# Side-chain substitutions in a minibinder against a bacterial N-acetyltransferase domain

The target, a bacterial N-acetyltransferase domain-containing protein: MLNLQIVRTRHPPEPYFPQLAALQTEGGYPAQPEDLRRRLETLPREDRLLLAMSGETVLGYAHLRVTRDLLNEETAEVVALVVGKPWRRGGVGRRLIAAAESWALESGRARLLLRTDVVRTDAHAFYIALGYEEAATTLEFVRDLEKVRQADRPTRPMP

The starting binder, 64 residues long: MSEETRKKLKEIANELMKIIDEKDAEVWKLLAENTEKSWKRVDELNEQIRILYMMFDAVEAMLR

A model of the two together, with the target as the first chain:
Amino acid sequence: MLNLQIVRTRHPPEPYFPQLAALQTEGGYPAQPEDLRRRLETLPREDRLLLAMSGETVLGYAHLRVTRDLLNEETAEVVALVVGKPWRRGGVGRRLIAAAESWALESGRARLLLRTDVVRTDAHAFYIALGYEEAATTLEFVRDLEKVRQADRPTRPMP
Amino acid sequence: MSEETRKKLKEIANELMKIIDEKDAEVWKLLAENTEKSWKRVDELNEQIRILYMMFDAVEAMLR
Repeated sequence: MLNLQIVRTRHPPEPYFPQLAALQTEGGYPAQPEDLRRRLETLPREDRLLLAMSGETVLGYAHLRVTRDLLNEETAEVVALVVGKPWRRGGVGRRLIAAAESWALESGRARLLLRTDVVRTDAHAFYIALGYEEAATTLEFVRDLEKVRQADRPTRPMP
Repeated sequence: MSEETRKKLKEIANELMKIIDEKDAEVWKLLAENTEKSWKRVDELNEQIRILYMMFDAVEAMLR
């Protein structure tokens, strides 16, 4: 008998972390269960974790956050959405996003933001089918500061 | 806001989170039972947790 329940949780029991890690690894973000547990323990209390459950099986999860900065109004965001491959065509993603949308409205926000990699065309099609619109494309730039710190270090002595 | 009031609001936020965590633990026990009766109870708890989170968020907003 299949029953899908979306639960809001802060403390999935220890035996569920192998399932969560497997889902995340399948989605391209490999993690060990112990690392994922530690990451979850350190999340701000304001973040939300939604799990899609069928009995003792985790079918997917969503990590939700209100992003605050000086440039924009506070924004409700789906930080991660992960659905196991066997269930991707069974409405689990839609149920998680519907729950995230409810959460955003409850938090007083009229918009829910998602970001995905521009090369993930299957994710693009999924969100469009749910009624989402492309709002922006952004570039991320990164600098390895350890290399900069080492390059700037004087060898000695300086004048 | 007075320091006394801020301290009381922090205590309220902490108590709300304790209640949420207790109900969270009950949800996990019920998921393991996996019966129609336990599913209905999970739905009730999820609604209670939703409201408690809204209360927690309101208190946290005052403390910001």

The site centres on a target strand and the loop after it, Q5 to P13, with neighbours including R45, R48, M53 and E106. It is rich in arginine, and the binder meets it with two helices. Every structure and outcome here is computed, and none is measured.

Each mutant is made from the best design so far, called the template, and compared with it. Substitutions always refer to the binder.

## 1. D57A

What happens when D57, in helix 2, becomes alanine?

Result: Computed binding goes down sharply. D57 forms a salt bridge with target R48, which a methyl group cannot do. The mutant has no reliably predicted pose, so its contacts cannot be read, but the charge pair is probably an important anchor. The template keeps D57.

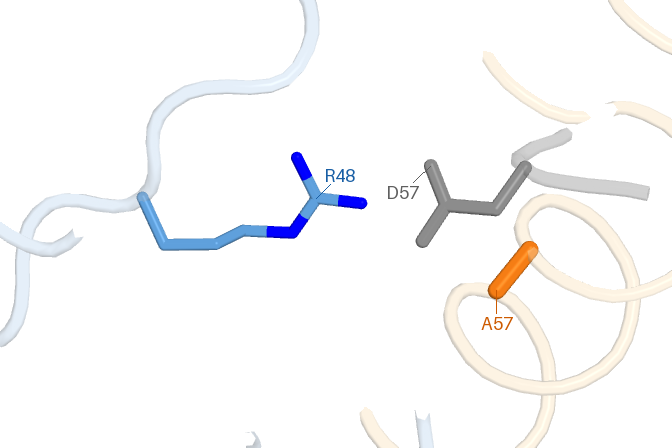
D57A beside target R48, with the old side chain in gray, the new one in orange and the target's residues in blue. The close-ups each come from a single predicted structure, whose polar contacts are dashed; some don't hold up in repeat predictions, and the text doesn't count them.

## 2. R50W

How does tryptophan fare in place of R50 in helix 2?

Result: It is expected to hurt, and R50 stays. The arginine packs against target R8 and E106 and forms a salt bridge with the latter. Tryptophan loses the bridge, keeps the packing and also reaches target L50 and W103. Meanwhile, binder N14 and M17 lose target R45, and binder D21 loses its hydrogen bond to target H11. The bulky ring may shift the binder at the expense of helix 1.

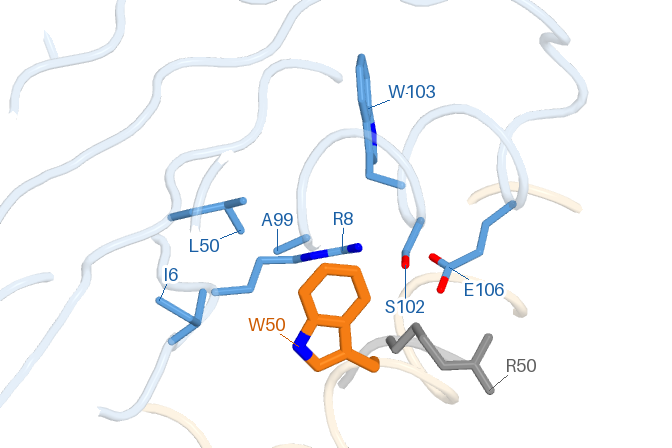
R50W among target residues including R8, L50, W103 and E106.

## 3. K10E

What does reversing the charge at position 10 in helix 1 do?

Result: The predicted effect is neutral. Neither lysine nor glutamate makes a lasting contact with the target, which probably explains the tolerance. A salt bridge appears between binder R64 and target E46 without any clear benefit. K10 is retained.

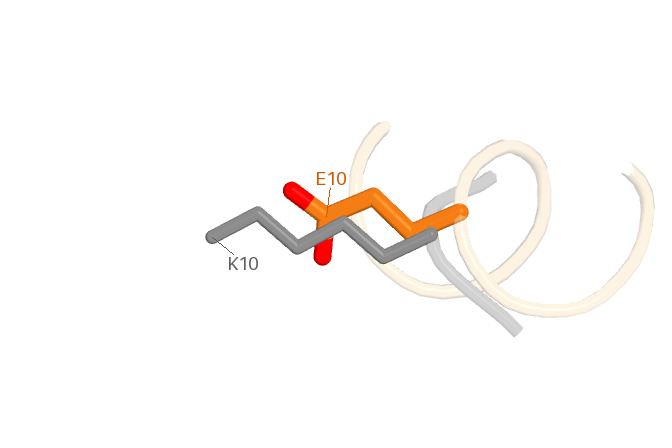
K10E, with no target residue close enough to be drawn.

## 4. D21A

What follows from shortening D21, in helix 1, to alanine?

Result: The predicted effect is strongly negative. D21 forms a salt bridge with target R10 and both packs against and hydrogen-bonds to target H11. Alanine does none of this, and binder M17 also loses target R45. One short acidic side chain seems to secure two neighbouring loop residues at once. D21 remains.

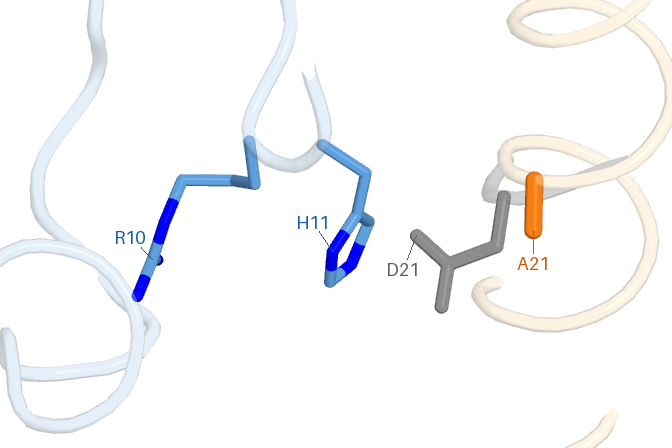
D21A next to target R10 and H11.

## 5. Y53F

What is the effect of removing the hydroxyl from Y53 in helix 2?

Result: Computed binding goes up, and Y53F enters the template. Tyrosine lies against target R8, R10 and R48, while phenylalanine touches R10 and R48. The contacts alone do not explain the gain. The hydroxyl makes no hydrogen bond to the target, so removing it may avoid the cost of partly burying an unpaired polar group.

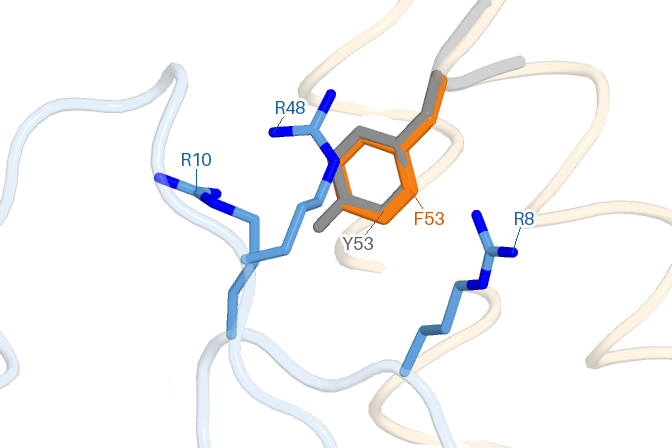
Y53F with target R8, R10 and R48.

## 6. W39R

How does arginine compare with tryptophan at position 39 in helix 2?

Result: W39R is expected to help and is carried forward. Both residues pack against target N3 and Q5 and hydrogen-bond to Q5 through their own backbone. Elsewhere, binder F53 now touches target R8. With the local contacts unchanged, the cause is uncertain, though a flexible, polar side chain may suit these amide neighbours better than a large ring.

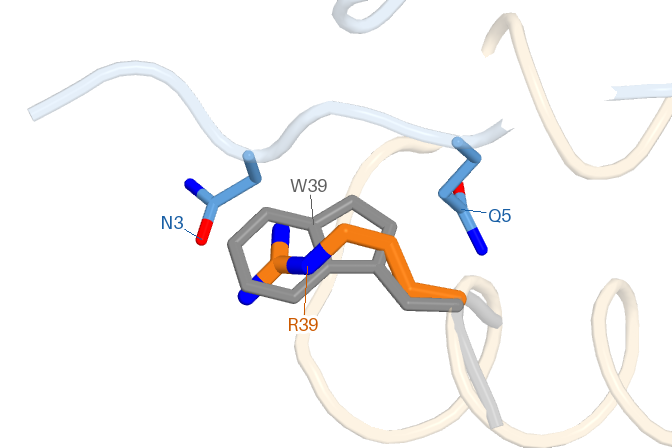
W39R alongside target N3 and Q5.

## 7. W28H

What happens when histidine replaces W28 in helix 1?

Result: Computed binding holds about level, so the template keeps W28. Tryptophan hydrogen-bonds to target T9 and packs against T9, P12, P13, Y16, L51 and M53. The smaller histidine packs only against P13 and Y16, but keeps the T9 hydrogen bond and adds one to Y16. That polar contact may offset the lost nonpolar surface.

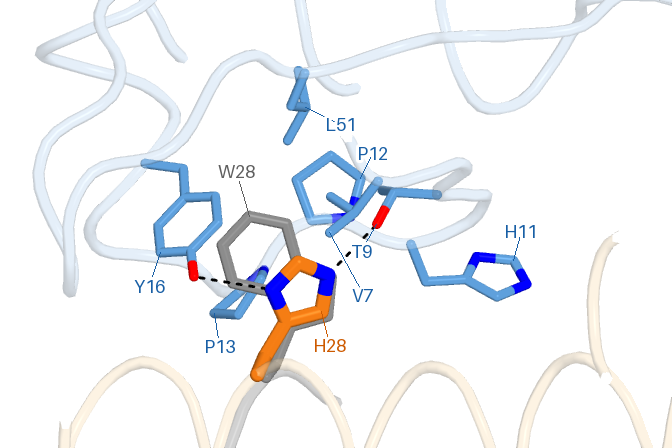
W28H among target residues including T9, P12, P13, Y16 and L51.

## 8. M17D

What comes of putting aspartate in place of M17 in helix 1?

Result: The predicted effect is negative, and M17 stays. Methionine rests against target R10 and R45, and aspartate forms salt bridges with both. However, binder N14 loses its hydrogen bond to R45, and binder D21 loses its bridge to R10 and its hydrogen bond to target H11. The new acid appears to compete for arginines that already have partners.

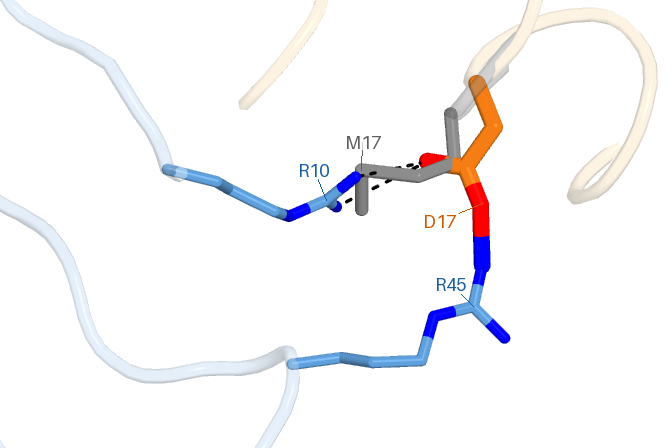
M17D with target R10 and R45.

## 9. R39Y

How does tyrosine perform at position 39 in helix 2?

Result: Computed binding goes down, leaving R39 in place. Tyrosine still packs against target N3 and Q5, but trades the backbone hydrogen bond to Q5 for a bond to the backbone of target G55. Binder V42 and D43 also lose their contacts with Q5, suggesting a looser hold on the strand. Both aromatic residues tried here compare poorly with arginine.

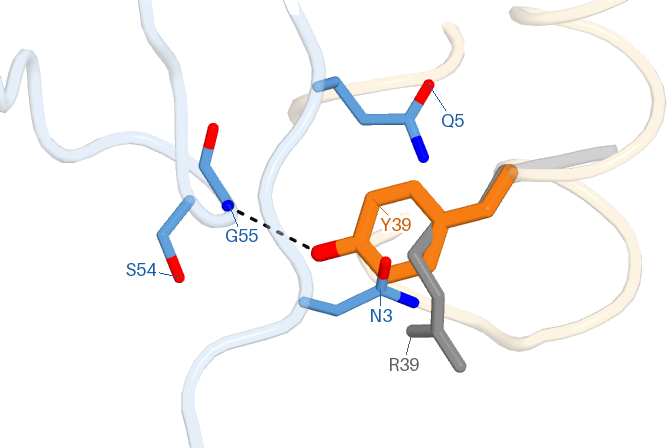
R39Y near target N3, Q5, S54 and G55.

## 10. N46Q

What does lengthening N46, in helix 2, by one methylene do?

Result: The predicted effect is positive, and N46Q joins Y53F and W39R in the template. Both amides pack against target V7. Asparagine hydrogen-bonds to the backbone of target I6, whereas glutamine bonds to that of target R8. The extra reach plausibly lets the amide meet the strand with better geometry.

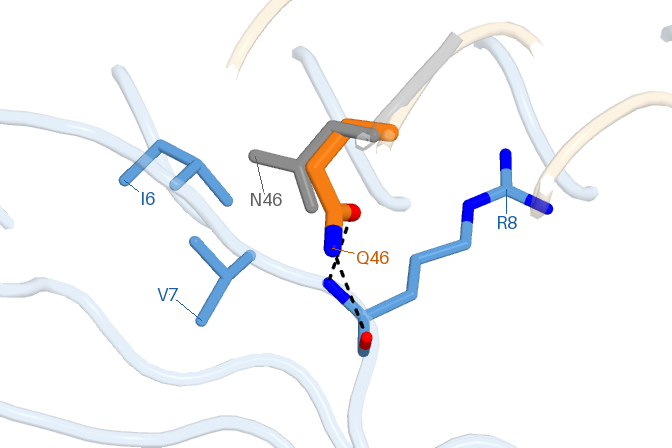
N46Q along target I6, V7 and R8.

## 11. R50K

What happens when lysine replaces R50 in helix 2?

Result: It is expected to make little difference. Like arginine, lysine packs against target R8 and E106 and forms a salt bridge with E106. The guanidinium group therefore seems to offer nothing special here. The template is unchanged.

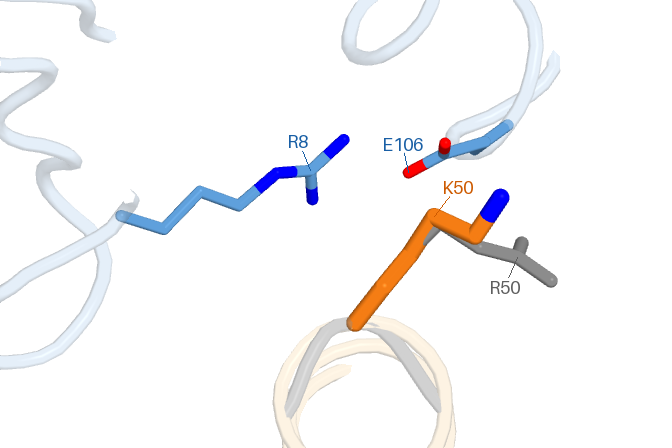
R50K with target R8 and E106.

## 12. R50I

And what if the same position becomes isoleucine?

Result: Computed binding barely moves, and R50 is kept. Isoleucine still packs against target R8 but loses all contact with target E106. The salt bridge thus looks dispensable, perhaps because water competes well for these charges. This points to the size or shape of tryptophan, more than the missing charge, as the trouble in mutant 2.

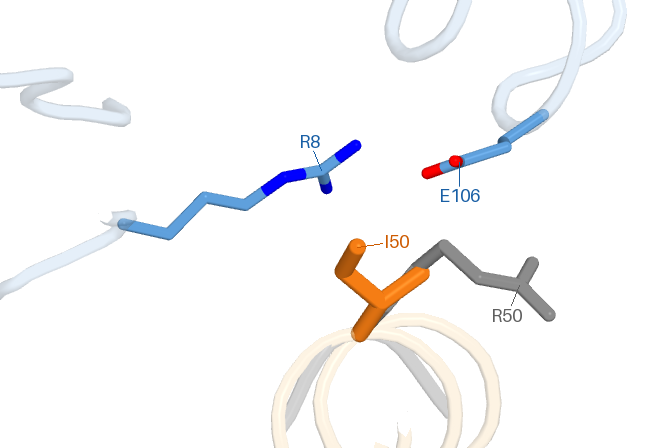
R50I with target R8 and E106.

## 13. V42W

What is the effect of enlarging V42, in helix 2, to tryptophan?

Result: V42W is expected to hurt considerably and is discarded. Valine touches target Q5, and tryptophan extends to V7 too. Binder Q46 and R64 gain packing against target R8 and R68, respectively. But binder A32, N34 and R39 lose target E56, G55 and N3, in that order. The ring may act as a wedge, lifting the turn between the helices off the target.

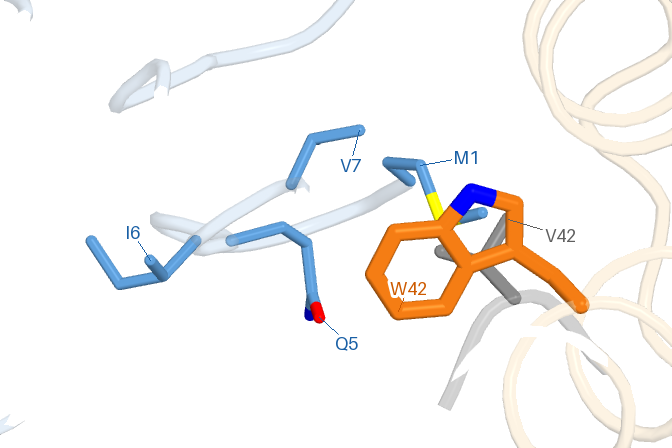
V42W beside target M1, Q5, I6 and V7.

## 14. D21Y

How does tyrosine fare at position 21 in helix 1?

Result: Computed binding goes down steeply, so D21 stays. Tyrosine packs against target R10 and H11 and still hydrogen-bonds to H11, but cannot form aspartate's salt bridge. Binder M17 and F53 both lose R10 as well. Touching the same residues seems a poor replacement for the acid, which may hold R10 where both helices can pack against it.

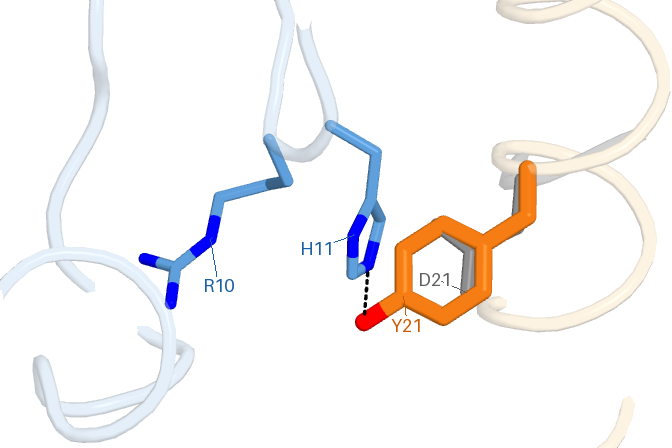
D21Y next to target R10 and H11.

## 15. M17D

What does M17D, in helix 1, do now that the template includes N46Q?

Result: The substitution is again expected to hurt and is not kept. Salt bridges to target R10 and R45 replace methionine's packing, while binder N14 loses R45 and binder D21 loses its R10 bridge and its packing on target H11. Binder V27 and W28 gain contact with target V7, which does not make up the difference. Seeing a similar exchange in two templates supports the idea of competition for the arginines.

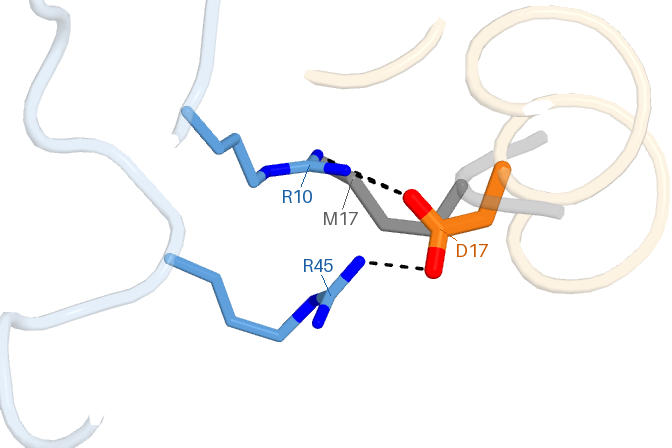
M17D with target R10 and R45.

## 16. D21K

What follows from reversing the charge of D21 in helix 1?

Result: The predicted effect is negative, and the template keeps its aspartate. Lysine holds neither target R10 nor H11, and its charge would tend to repel R10. Binder M17 loses target R10 and R45, and binder D24 stops packing against target T9, although binder V27 and W28 gain target V7. The contacts do not explain why the drop is smaller than with alanine or tyrosine.

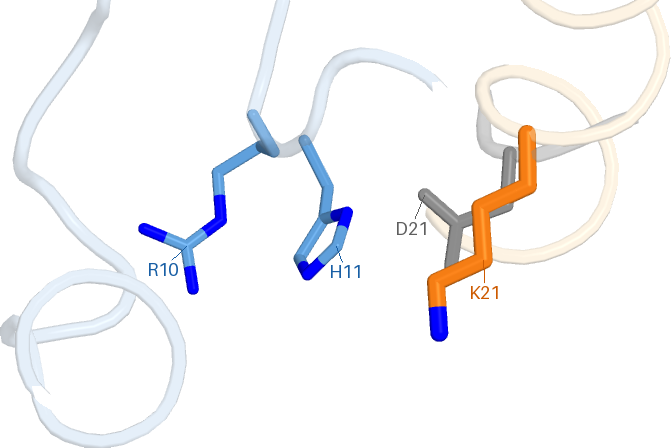
D21K next to target R10 and H11.

## 17. I49W

What happens when I49, in helix 2, becomes tryptophan?

Result: The predicted effect is negative and large, so I49 remains. Isoleucine only grazes target R8, whereas tryptophan packs against R8, T9, R10 and R48. Binder Q46 also gains packing on R8, but binder F53 loses it and binder M54 loses target E106. The ring probably crowds a region that already fits well, despite the added contacts.

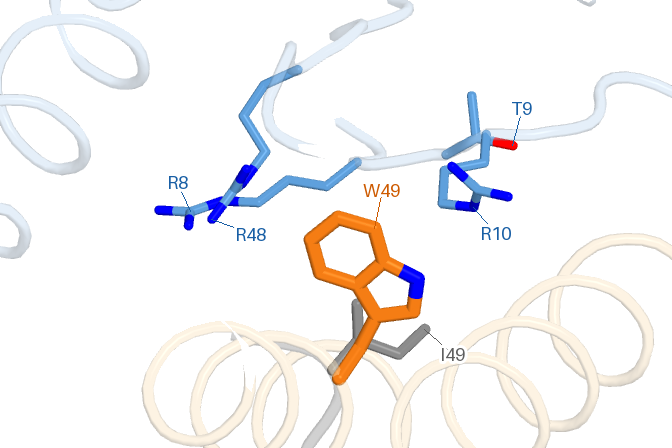
I49W among target R8, T9, R10 and R48.

## 18. Q46L

How does leucine compare with glutamine at position 46 in helix 2?

Result: Q46L is expected to hurt badly, and Q46 stays. Leucine keeps the packing against target V7 but cannot hydrogen-bond to the backbone of target R8. Binder R50 also loses R8, while binder V27 gains V7. A nonpolar side chain here may leave the strand's backbone covered but without a partner.

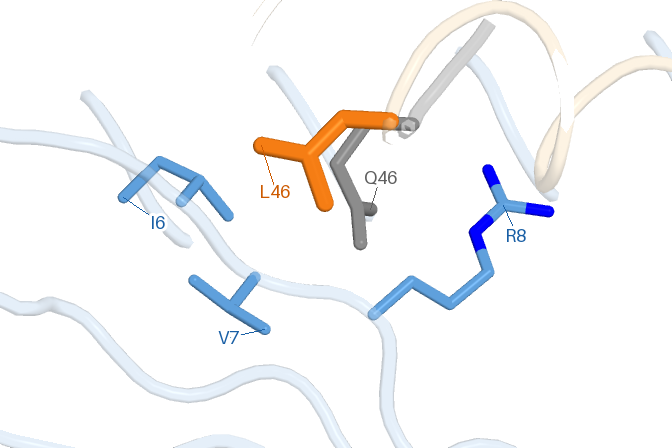
Q46L along target I6, V7 and R8.

## 19. Q46R

What does arginine do at the same position?

Result: Computed binding goes far down, and the template is unchanged. Arginine hydrogen-bonds to target Q5, giving up both the V7 packing and the bond to the R8 backbone. Binder L31, A32 and N34 lose target M53, E56 and G55, respectively. Polarity alone seems insufficient, since this longer, charged side chain misses the backbone that both amides reach.

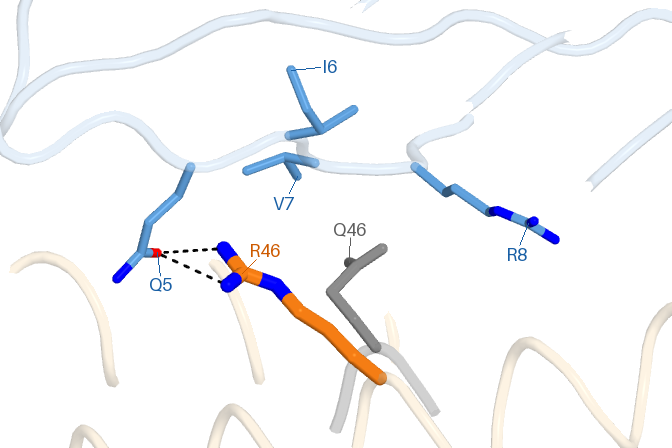
Q46R along target Q5, I6, V7 and R8.

## The resulting design

The best design overall is W39R/N46Q/Y53F: MSEETRKKLKEIANELMKIIDEKDAEVWKLLAENTEKSRKRVDELQEQIRILFMMFDAVEAMLR

Its predicted binding is far better than that of the starting binder, and its interface is modelled with confidence.

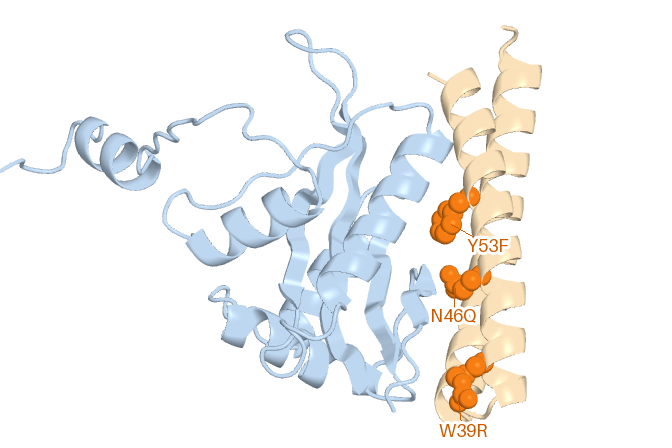
The whole final complex, with the target in pale blue, the binder in pale orange and the side chains that differ from the start as orange spheres.

## What this target wants from a binder

The predictions favor acids at binder positions 21 and 57, paired with target R10 and R48, and a neutral amide at 46, preferably glutamine, bonded to the backbone of the target strand. They also favor phenylalanine over tyrosine at 53, methionine over aspartate at 17, and arginine over either aromatic tried at 39. Binder D24 and E60 engage the target's T9–H11 stretch and R45, respectively, but their importance is untested.

Other binder positions allow more freedom. Position 28 accepts tryptophan or histidine, both hydrogen-bonded to target T9. Position 50 accepts arginine, lysine or isoleucine, and position 10 takes either charge.

The changes to avoid are tryptophan at 42, 49 or 50, a competing acid at 17, leucine or arginine at 46, and loss of the acid at 21 or 57. On this surface, the predictions favor modest refinements that preserve the existing polar pairings over added bulk that displaces neighbouring contacts.